The binder covers a mostly helical surface of the CRISPR system Cms protein Csm2, from unclassified Candidatus Margulisiibacteriota, where nonpolar side chains lie among lysines and arginines.

Target sequence: MENIKEEIIVVEIVFWKDKGKQQITIDLFSVKAEEIIKSISFKDNRGNEKRELDKNQIRRFYNDVVVISSKINNAKDKELEFEKQLPYLNMINAKVAYSKARKLITGDNFSDYIKKSIQQVNDLDDFKVFCSLFESVIAYFGK

Starting design, a three-helix minibinder of 63 residues: VEKLSLEEYLKAFEELEELFEKYGKDDEEVNKIVVPLFEEVMRLFYEEYFKEKGGSLEFFFST

Folding the sequences together gives this model.
């Protein structure tokens, strides 16, 4: 049985130009977010532009992030709560993989973005950048 | 039966994803096994670490 090679469009994601100076990568929320949306886009057999997932699906994943963010923001000890929530942030990778197995997500580029983004989240500053990037990706999805 | 830790569940999910990518992605009959297995492990995780939120299992999987 021959496997058809799937092309994964590699979108390079780097949160920080200089984290010590709190300098976020300049184009992260604009050009990069748009590149992510382009990477999950393809044409179907009729020539119509389609995406690996629909707007409702991506918003549901983002809602998981909002719940995590709300818990951290409402906590007395935000660093402790971030550490408690980190496994649930990592659970989003599992939900995406499950959606792919159910054929609700077509392709690998959305899951690649999520994995690369989550793997860069080691503290609260990283988490805030992750949330802002996801928000920007949703904004470009609507366009 | 001892309960899996959060890290052990996350590892189990990585292995389930690998089963899908290696065997289920291109073979529908294998994937018919992988999907329910994935779902059952997610249900166990929900019962252990997520049920205090009061959500249904279906709501958990849809968010």
């Amino acid at each position: 049985m021959e496997n058809i090679k799937e092309e994964i469009i590699v979108v390079e994601i780097v949160f920080w130009k200089d984290k010590g100076k709190q300098q976020i990568t300049i184009d992260l929320f604009s050009v990069k977010a748009e590149e992510i949306i382009k990477s999950i886009s393809f044409k179907d057999n009729r020539g119509n532009e389609k995406r690996e997932l629909d707007k409702n699906q991506i918003r549901r994943f983002y809602n998981d992030v909002v719940v995590i963010s709300s818990k951290i923001n409402n906590a007395k000890d935000k660093e402790l709560e971030f550490e408690k929530q980190l496994p649930y942030l990592n659970m989003i990778n599992a939900k995406v993989a499950y959606s792919k197995a159910r054929k609700l997500i077509t392709g690998d580029n959305f899951s690649d973005y999520i994995k690369k983004s989550i793997q860069q989240v080691n503290d609260l500053d990283d988490f805030k950048v992750f949330c802002s990037l996801f928000e920007s990706v949703i904004a470009y999805f609507g366009k | 039966v001892e309960k899996l830790s959060l890290e052990e569940y996350l590892k189990a999910f990585e292995e389930l994803e690998e089963l899908f990518e290696k065997y289920g992605k291109d073979d529908e009959e294998v994937n018919k096994i992988v999907v329910p297995l994935f779902e059952e492990v997610m249900r166990l995780f929900y019962e252990e670490y997520f049920k205090e939120k009061g959500g249904s299992l279906e709501f958990f999987f849809s968010t």

All structures and outcomes here are computed, and none has been measured. Each variant is compared with the baseline, the best design so far. Mutations are always in the binder.

## Variant 1

Binder K53, in helix 2, sits near the target's K71, a like charge. What does K53Q do?

Prediction: The variant ranks better and becomes the baseline. Q53 packs against target K71 and Y88 and hydrogen bonds to Q85, Y88 and the K71 backbone. A neutral amide probably relieves repulsion while adding polar contacts.

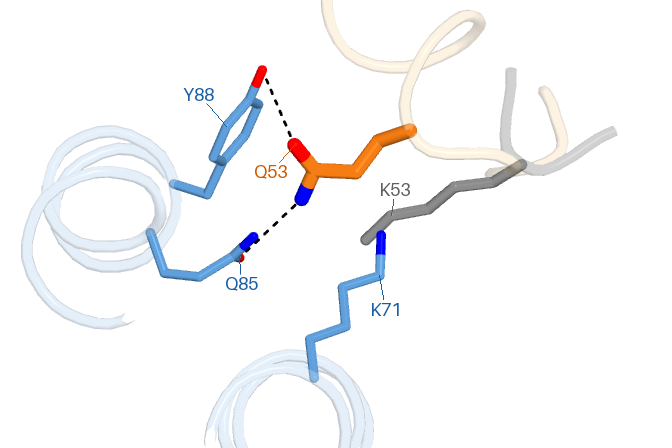
K53Q beside target K71, Q85 and Y88, with the old side chain gray, the new orange and target residues blue. The close-ups each come from a single predicted structure, whose polar contacts are dashed; the description keeps to bonds found in a majority of the models.

## Variant 2

Binder L6, in helix 1, rests on target P87, while F61, in helix 3, has no steady partner in this baseline. How do L6Q and F61Y fare?

Prediction: They rank far worse. Q6 still meets P87, Y61 finds no partner, and binder F60 loses target M91. Polar glutamine may suit proline's nonpolar ring poorly, though either mutation could be responsible.

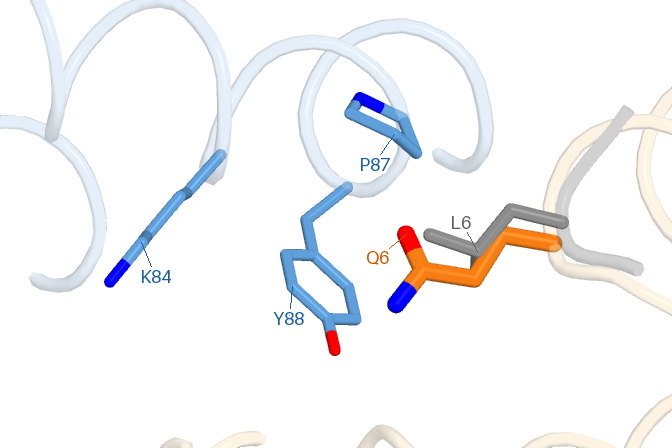
L6Q with target K84, P87 and Y88.

## Variant 3

In helix 3, binder F59 packs against target D64 and V67 and hydrogen bonds to K95 through backbone. Terminal T63 does likewise with target R60. What follows from F59E and T63S?

Prediction: The pair ranks better and is kept. E59 only grazes K95, S63 packs against target F61, and binder F61 regains an earlier contact with target Y98. Glutamate may suit the basic surroundings, but no salt bridge supports that explanation.

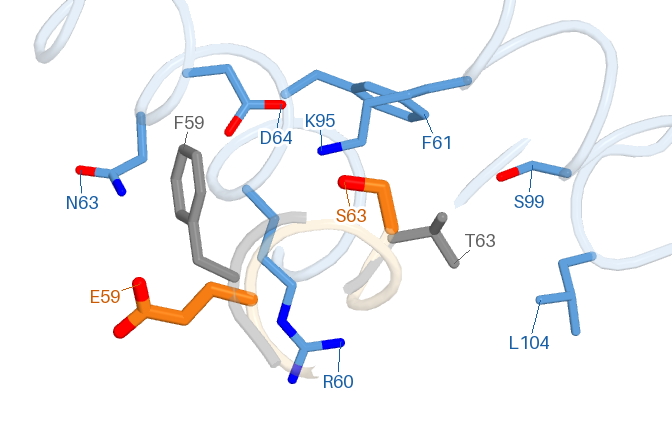
T63S and F59E near target R60, F61, D64 and K95.

## Variant 4

Binder E17, in helix 1, touches target A97 and forms a salt bridge with K115; E59 grazes K95. What about E17R with E59L?

Prediction: This ranks far worse, with no reliable bound structure. Arginine facing K115 plausibly turns attraction into repulsion, although E59L also removes a negative charge.

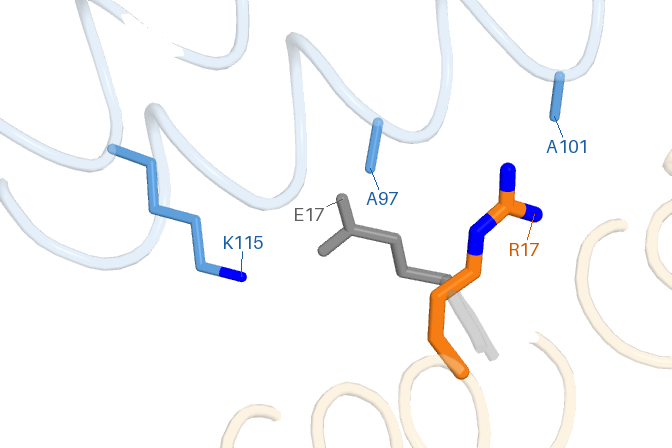
E17R with target A97, A101 and K115.

## Variant 5

In helix 2, binder V35 touches target A101 and F50 brushes Y88. Do V35A and F50I matter?

Prediction: The ranking is essentially unchanged, so the baseline stays. A35 still reaches A101 and I50 packs against Y88, suggesting that neither site needs its original bulk.

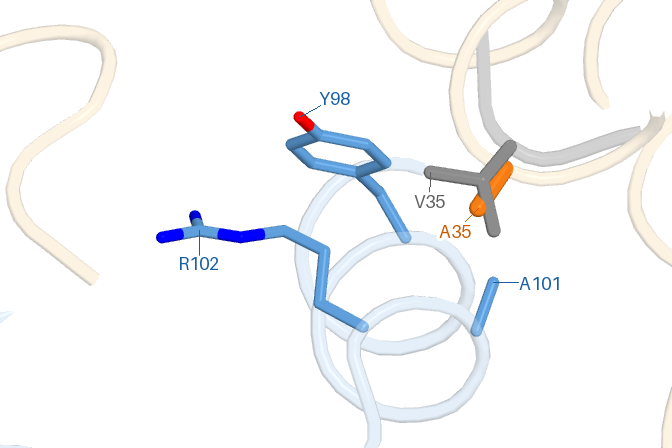
V35A with target Y98, A101 and R102.

## Variant 6

Binder F13, in helix 1, lies against target M91 and A94, and S63 against target F61. What happens with F13N and S63T?

Prediction: The design ranks far worse and cannot be placed confidently on the target. The likelier cause is F13N, which puts a small polar group on a nonpolar patch.

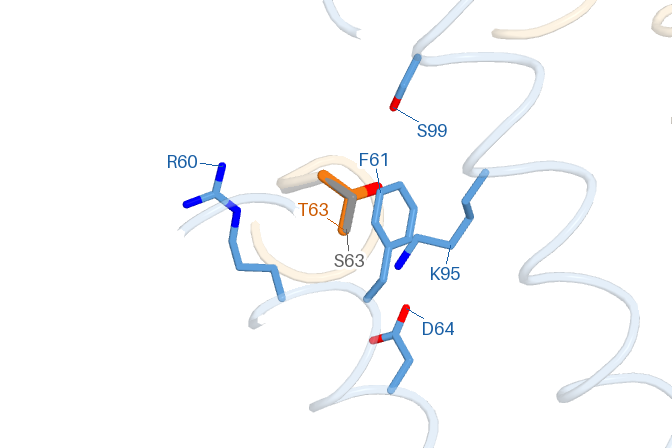
S63T near target R60, F61, K95 and S99.

## Variant 7

Binder F20, in helix 1, packs against target K100 and A101, while F50 skims Y88. Where do F20Y and F50G lead?

Prediction: To a new baseline, as the variant ranks better. Y20 keeps the packing and adds a hydrogen bond to the K100 backbone; G50 makes no lasting contact. The hydroxyl may help, but its effect cannot be separated from that of F50G.

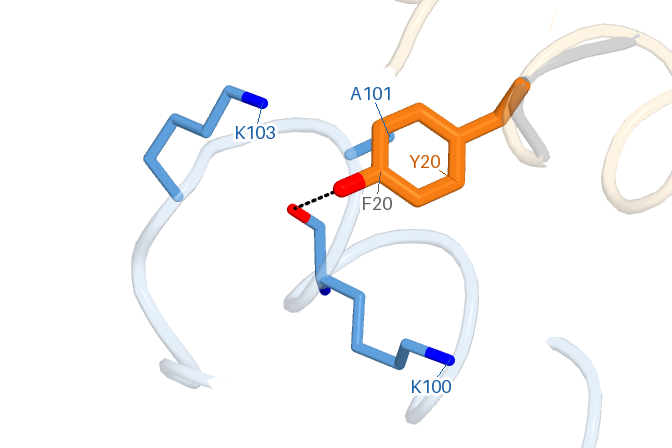
F20Y with target K100, A101 and K103.

## Variant 8

In helix 2, binder F38 covers target A94, A97 and Y98, and Y49 meets Y88 through packing and a backbone hydrogen bond. How do F38I and Y49L compare?

Prediction: They rank far worse, leaving no trustworthy model of the complex. Smaller aliphatic groups probably fail to fill the space of one or both rings.

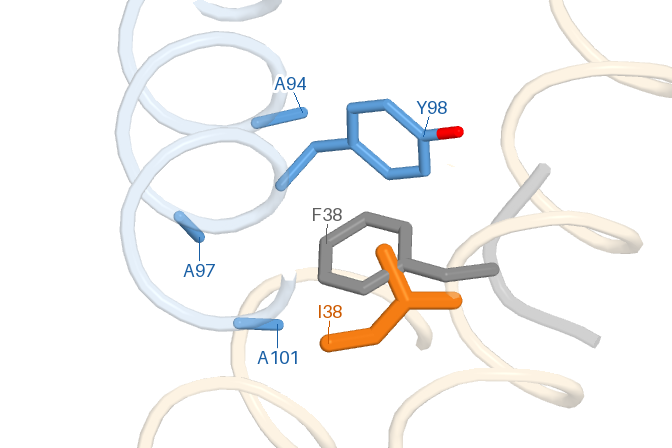
F38I with target A94, A97, Y98 and A101.

## Variant 9

Also in helix 2, binder F45 spans target Y88 and M91, and E52 lightly touches K71 and Y88. What do F45V and E52K bring?

Prediction: The result ranks worse. V45 keeps M91 but loses Y88, and K52 has no stable partner. Shorter reach and added positive charge near K71 are both plausible costs.

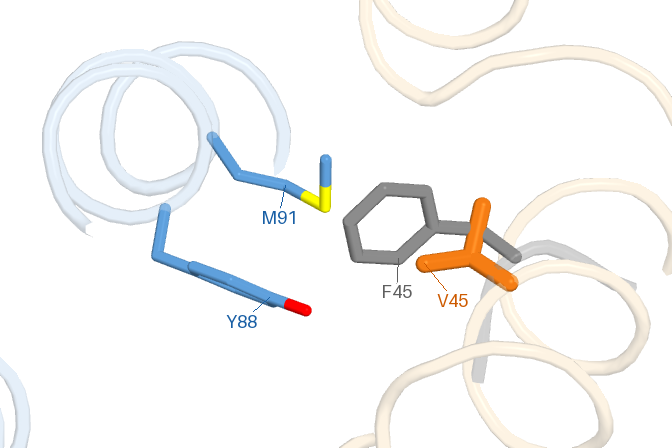
F45V with target Y88 and M91.

## Variant 10

Binder Q53 packs against target K71 and Y88 and hydrogen bonds to Q85; S63 touches target R60 and F61. What is the effect of Q53R with S63T?

Prediction: The variant ranks about level and is not kept. R53 preserves those contacts despite its like charge near K71, so charge alone seems not to decide this site. T63 adds backbone hydrogen bonds to target Q57 and S99. Its tolerance here points to F13N as the problem in variant 6.

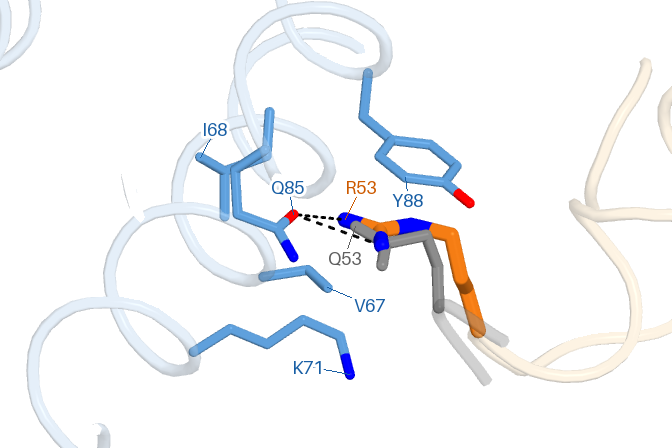
Q53R with target K71, Q85 and Y88.

## Variant 11

Binder F13 sits on target M91 and A94. How does F13L fare alone?

Prediction: It ranks worse, although L13 touches the same residues. The broad ring probably fills this patch more completely, so being hydrophobic seems insufficient.

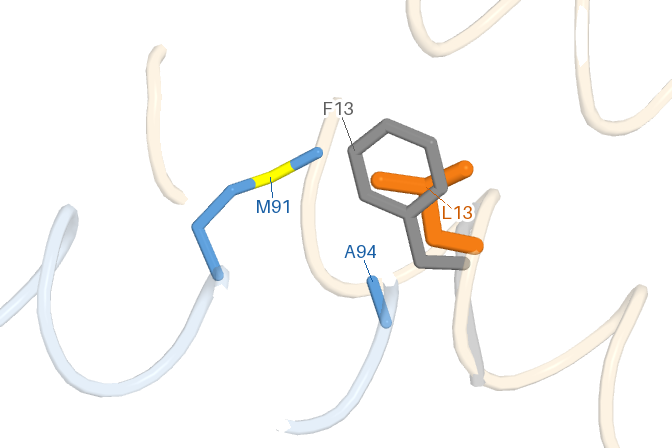
F13L with target M91 and A94.

## Variant 12

Binder L6 contacts target P87, and binder F61 contacts Y98. What comes of L6M and F61M?

Prediction: Together they rank better and are carried forward. M6 reaches Y88 as well as P87, M61 keeps Y98, and binder M42 picks up target M91, though E39 loses a hydrogen bond to Y98. Flexible methionines may fit these surfaces more closely.

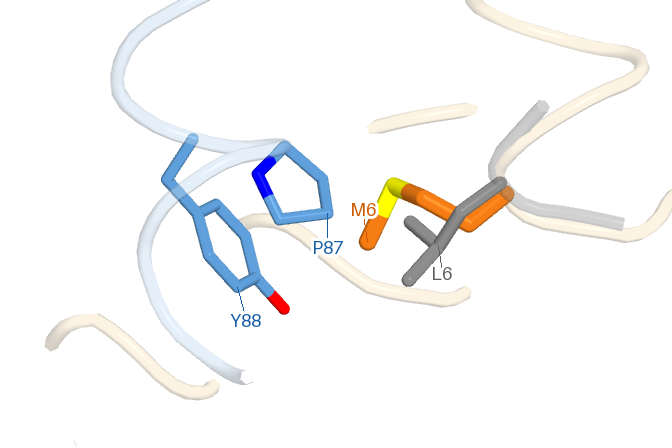
L6M with target P87 and Y88.

## Variant 13

In helix 2, binder E28 forms a salt bridge with target K103, and M42 packs against M91, K95 and Y98. What do E28K and M42A do?

Prediction: This combination ranks far worse. Neither new residue holds a target contact, and binder Y49 loses its packing on Y88. Both the charge reversal and the gap left by alanine could contribute.

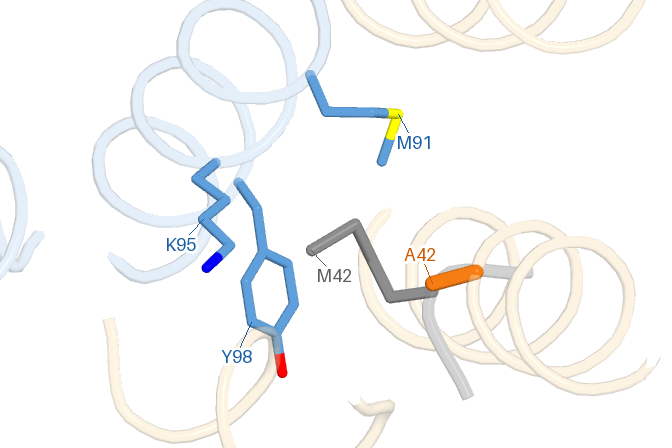
M42A with target M91, K95 and Y98.

## Variant 14

Binder E28 pairs with target K103, while F60, in helix 3, meets K95 through packing and a backbone hydrogen bond. What about E28F and F60H?

Prediction: The variant ranks worse. F28 makes no steady contact, and H60 keeps only the hydrogen bond. Losing the salt bridge, the packing or both probably explains the drop.

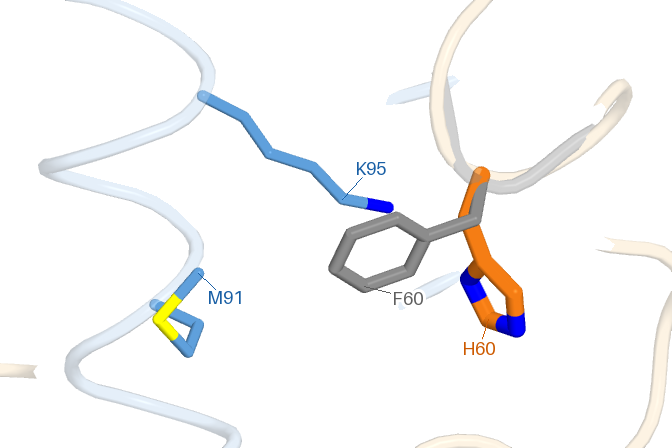
F60H with target M91 and K95.

## Variant 15

Binder M42 touches target M91, K95 and Y98; S62, in helix 3, has a backbone hydrogen bond with R60. Do M42L and S62N shift the ranking?

Prediction: Hardly, and the baseline stands. L42 retains only Y98 and N62 just brushes R60, so the lost contacts appear dispensable here.

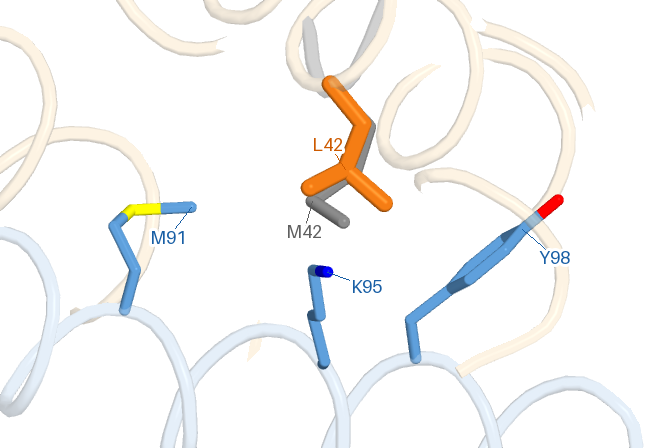
M42L with target M91, K95 and Y98.

## Variant 16

Binder M42 and M61 both pack against target Y98. How do M42V and M61Y perform?

Prediction: They rank far worse. V42 keeps only Y98, as leucine did, while Y61 has no stable contact. Tyrosine at 61 also featured in variant 2, making it a suspect, though short, branched valine may also fit poorly.

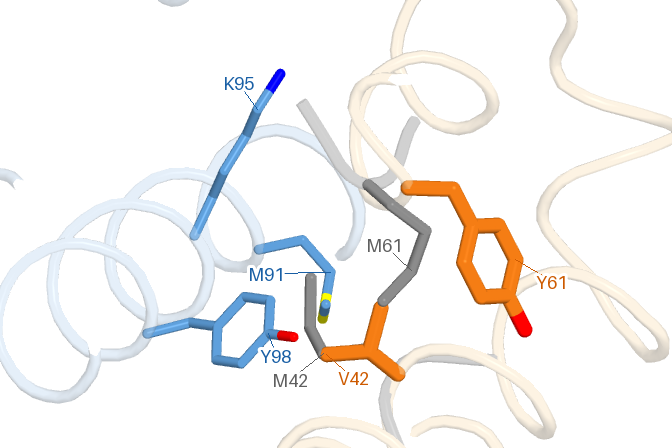
M42V and M61Y with target M91, K95 and Y98.

## Variant 17

Binder V1, at the N terminus, has no regular target contact, whereas M42 meets M91, K95 and Y98. What happens with V1M and M42L?

Prediction: The ranking holds about steady, and neither is kept. M1 stays uninvolved and L42 again contacts only Y98, further suggesting that leucine is an adequate substitute.

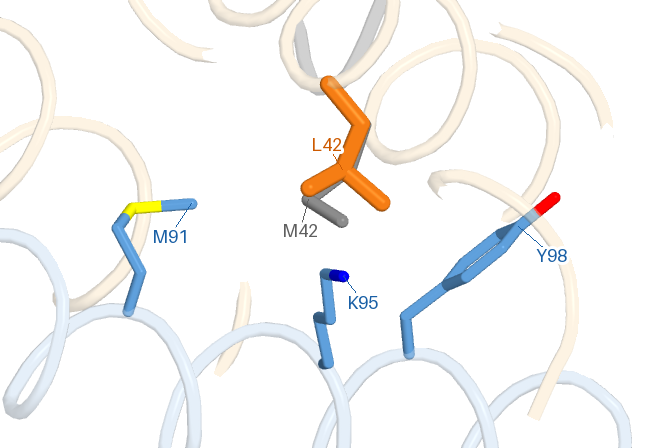
M42L among target M91, K95 and Y98.

## Variant 18

In helix 2, binder E39 packs against target Y98, and Y49 against Y88, with a backbone hydrogen bond too. What follows from E39R and Y49W?

Prediction: The variant ranks about the same, leaving the baseline in place. R39 still meets Y98, and W49 keeps the hydrogen bond without the packing. Position 39 seems to tolerate either charge.

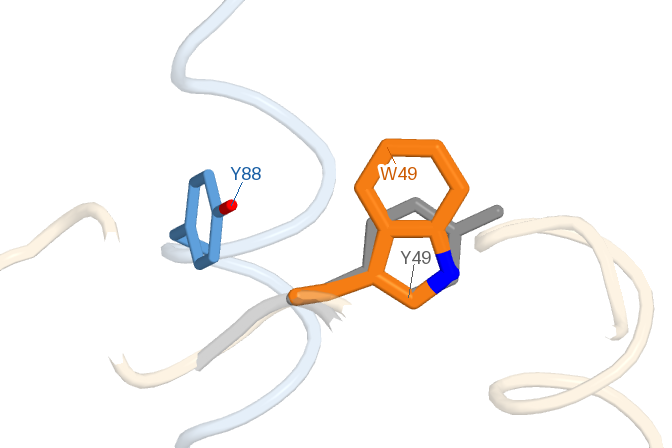
Y49W with target Y88.

## What the target favors

The best design is variant 12, carrying L6M, F20Y, F50G, K53Q, F59E, F61M and T63S. It ranks far better than the start, with a confidently predicted interface.

Final sequence: VEKLSMEEYLKAFEELEELYEKYGKDDEEVNKIVVPLFEEVMRLFYEEYGKEQGGSLEEFMSS

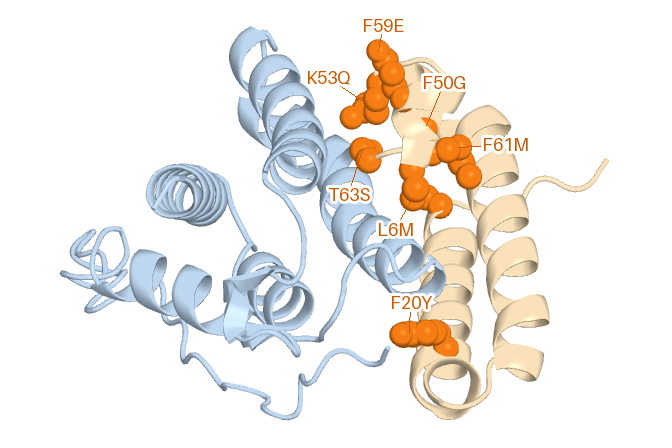
The final complex, target pale blue and binder pale orange, with side chains changed from the start as orange spheres.

The predictions favor nonpolar coverage of the target from P87 to A101. Binder F13 has the clearest case for an aromatic ring; evidence for F38 and F45 comes from paired mutations. Methionine or leucine suits binder position 42, and methionines at 6 and 61 do well together.

Around that core, the models favor acidic binder residues at 17 and 28, facing target K115 and K103, glutamine or arginine at 53 beside Q85 and Y88, and possibly tyrosine at 20. Binder positions 1, 35, 39 and 50 look permissive. The predictions discourage smaller side chains at 13 and, less directly, shrinking 38 or 45, alanine or valine at 42, tyrosine at 61, and positive charges at 17 or 28.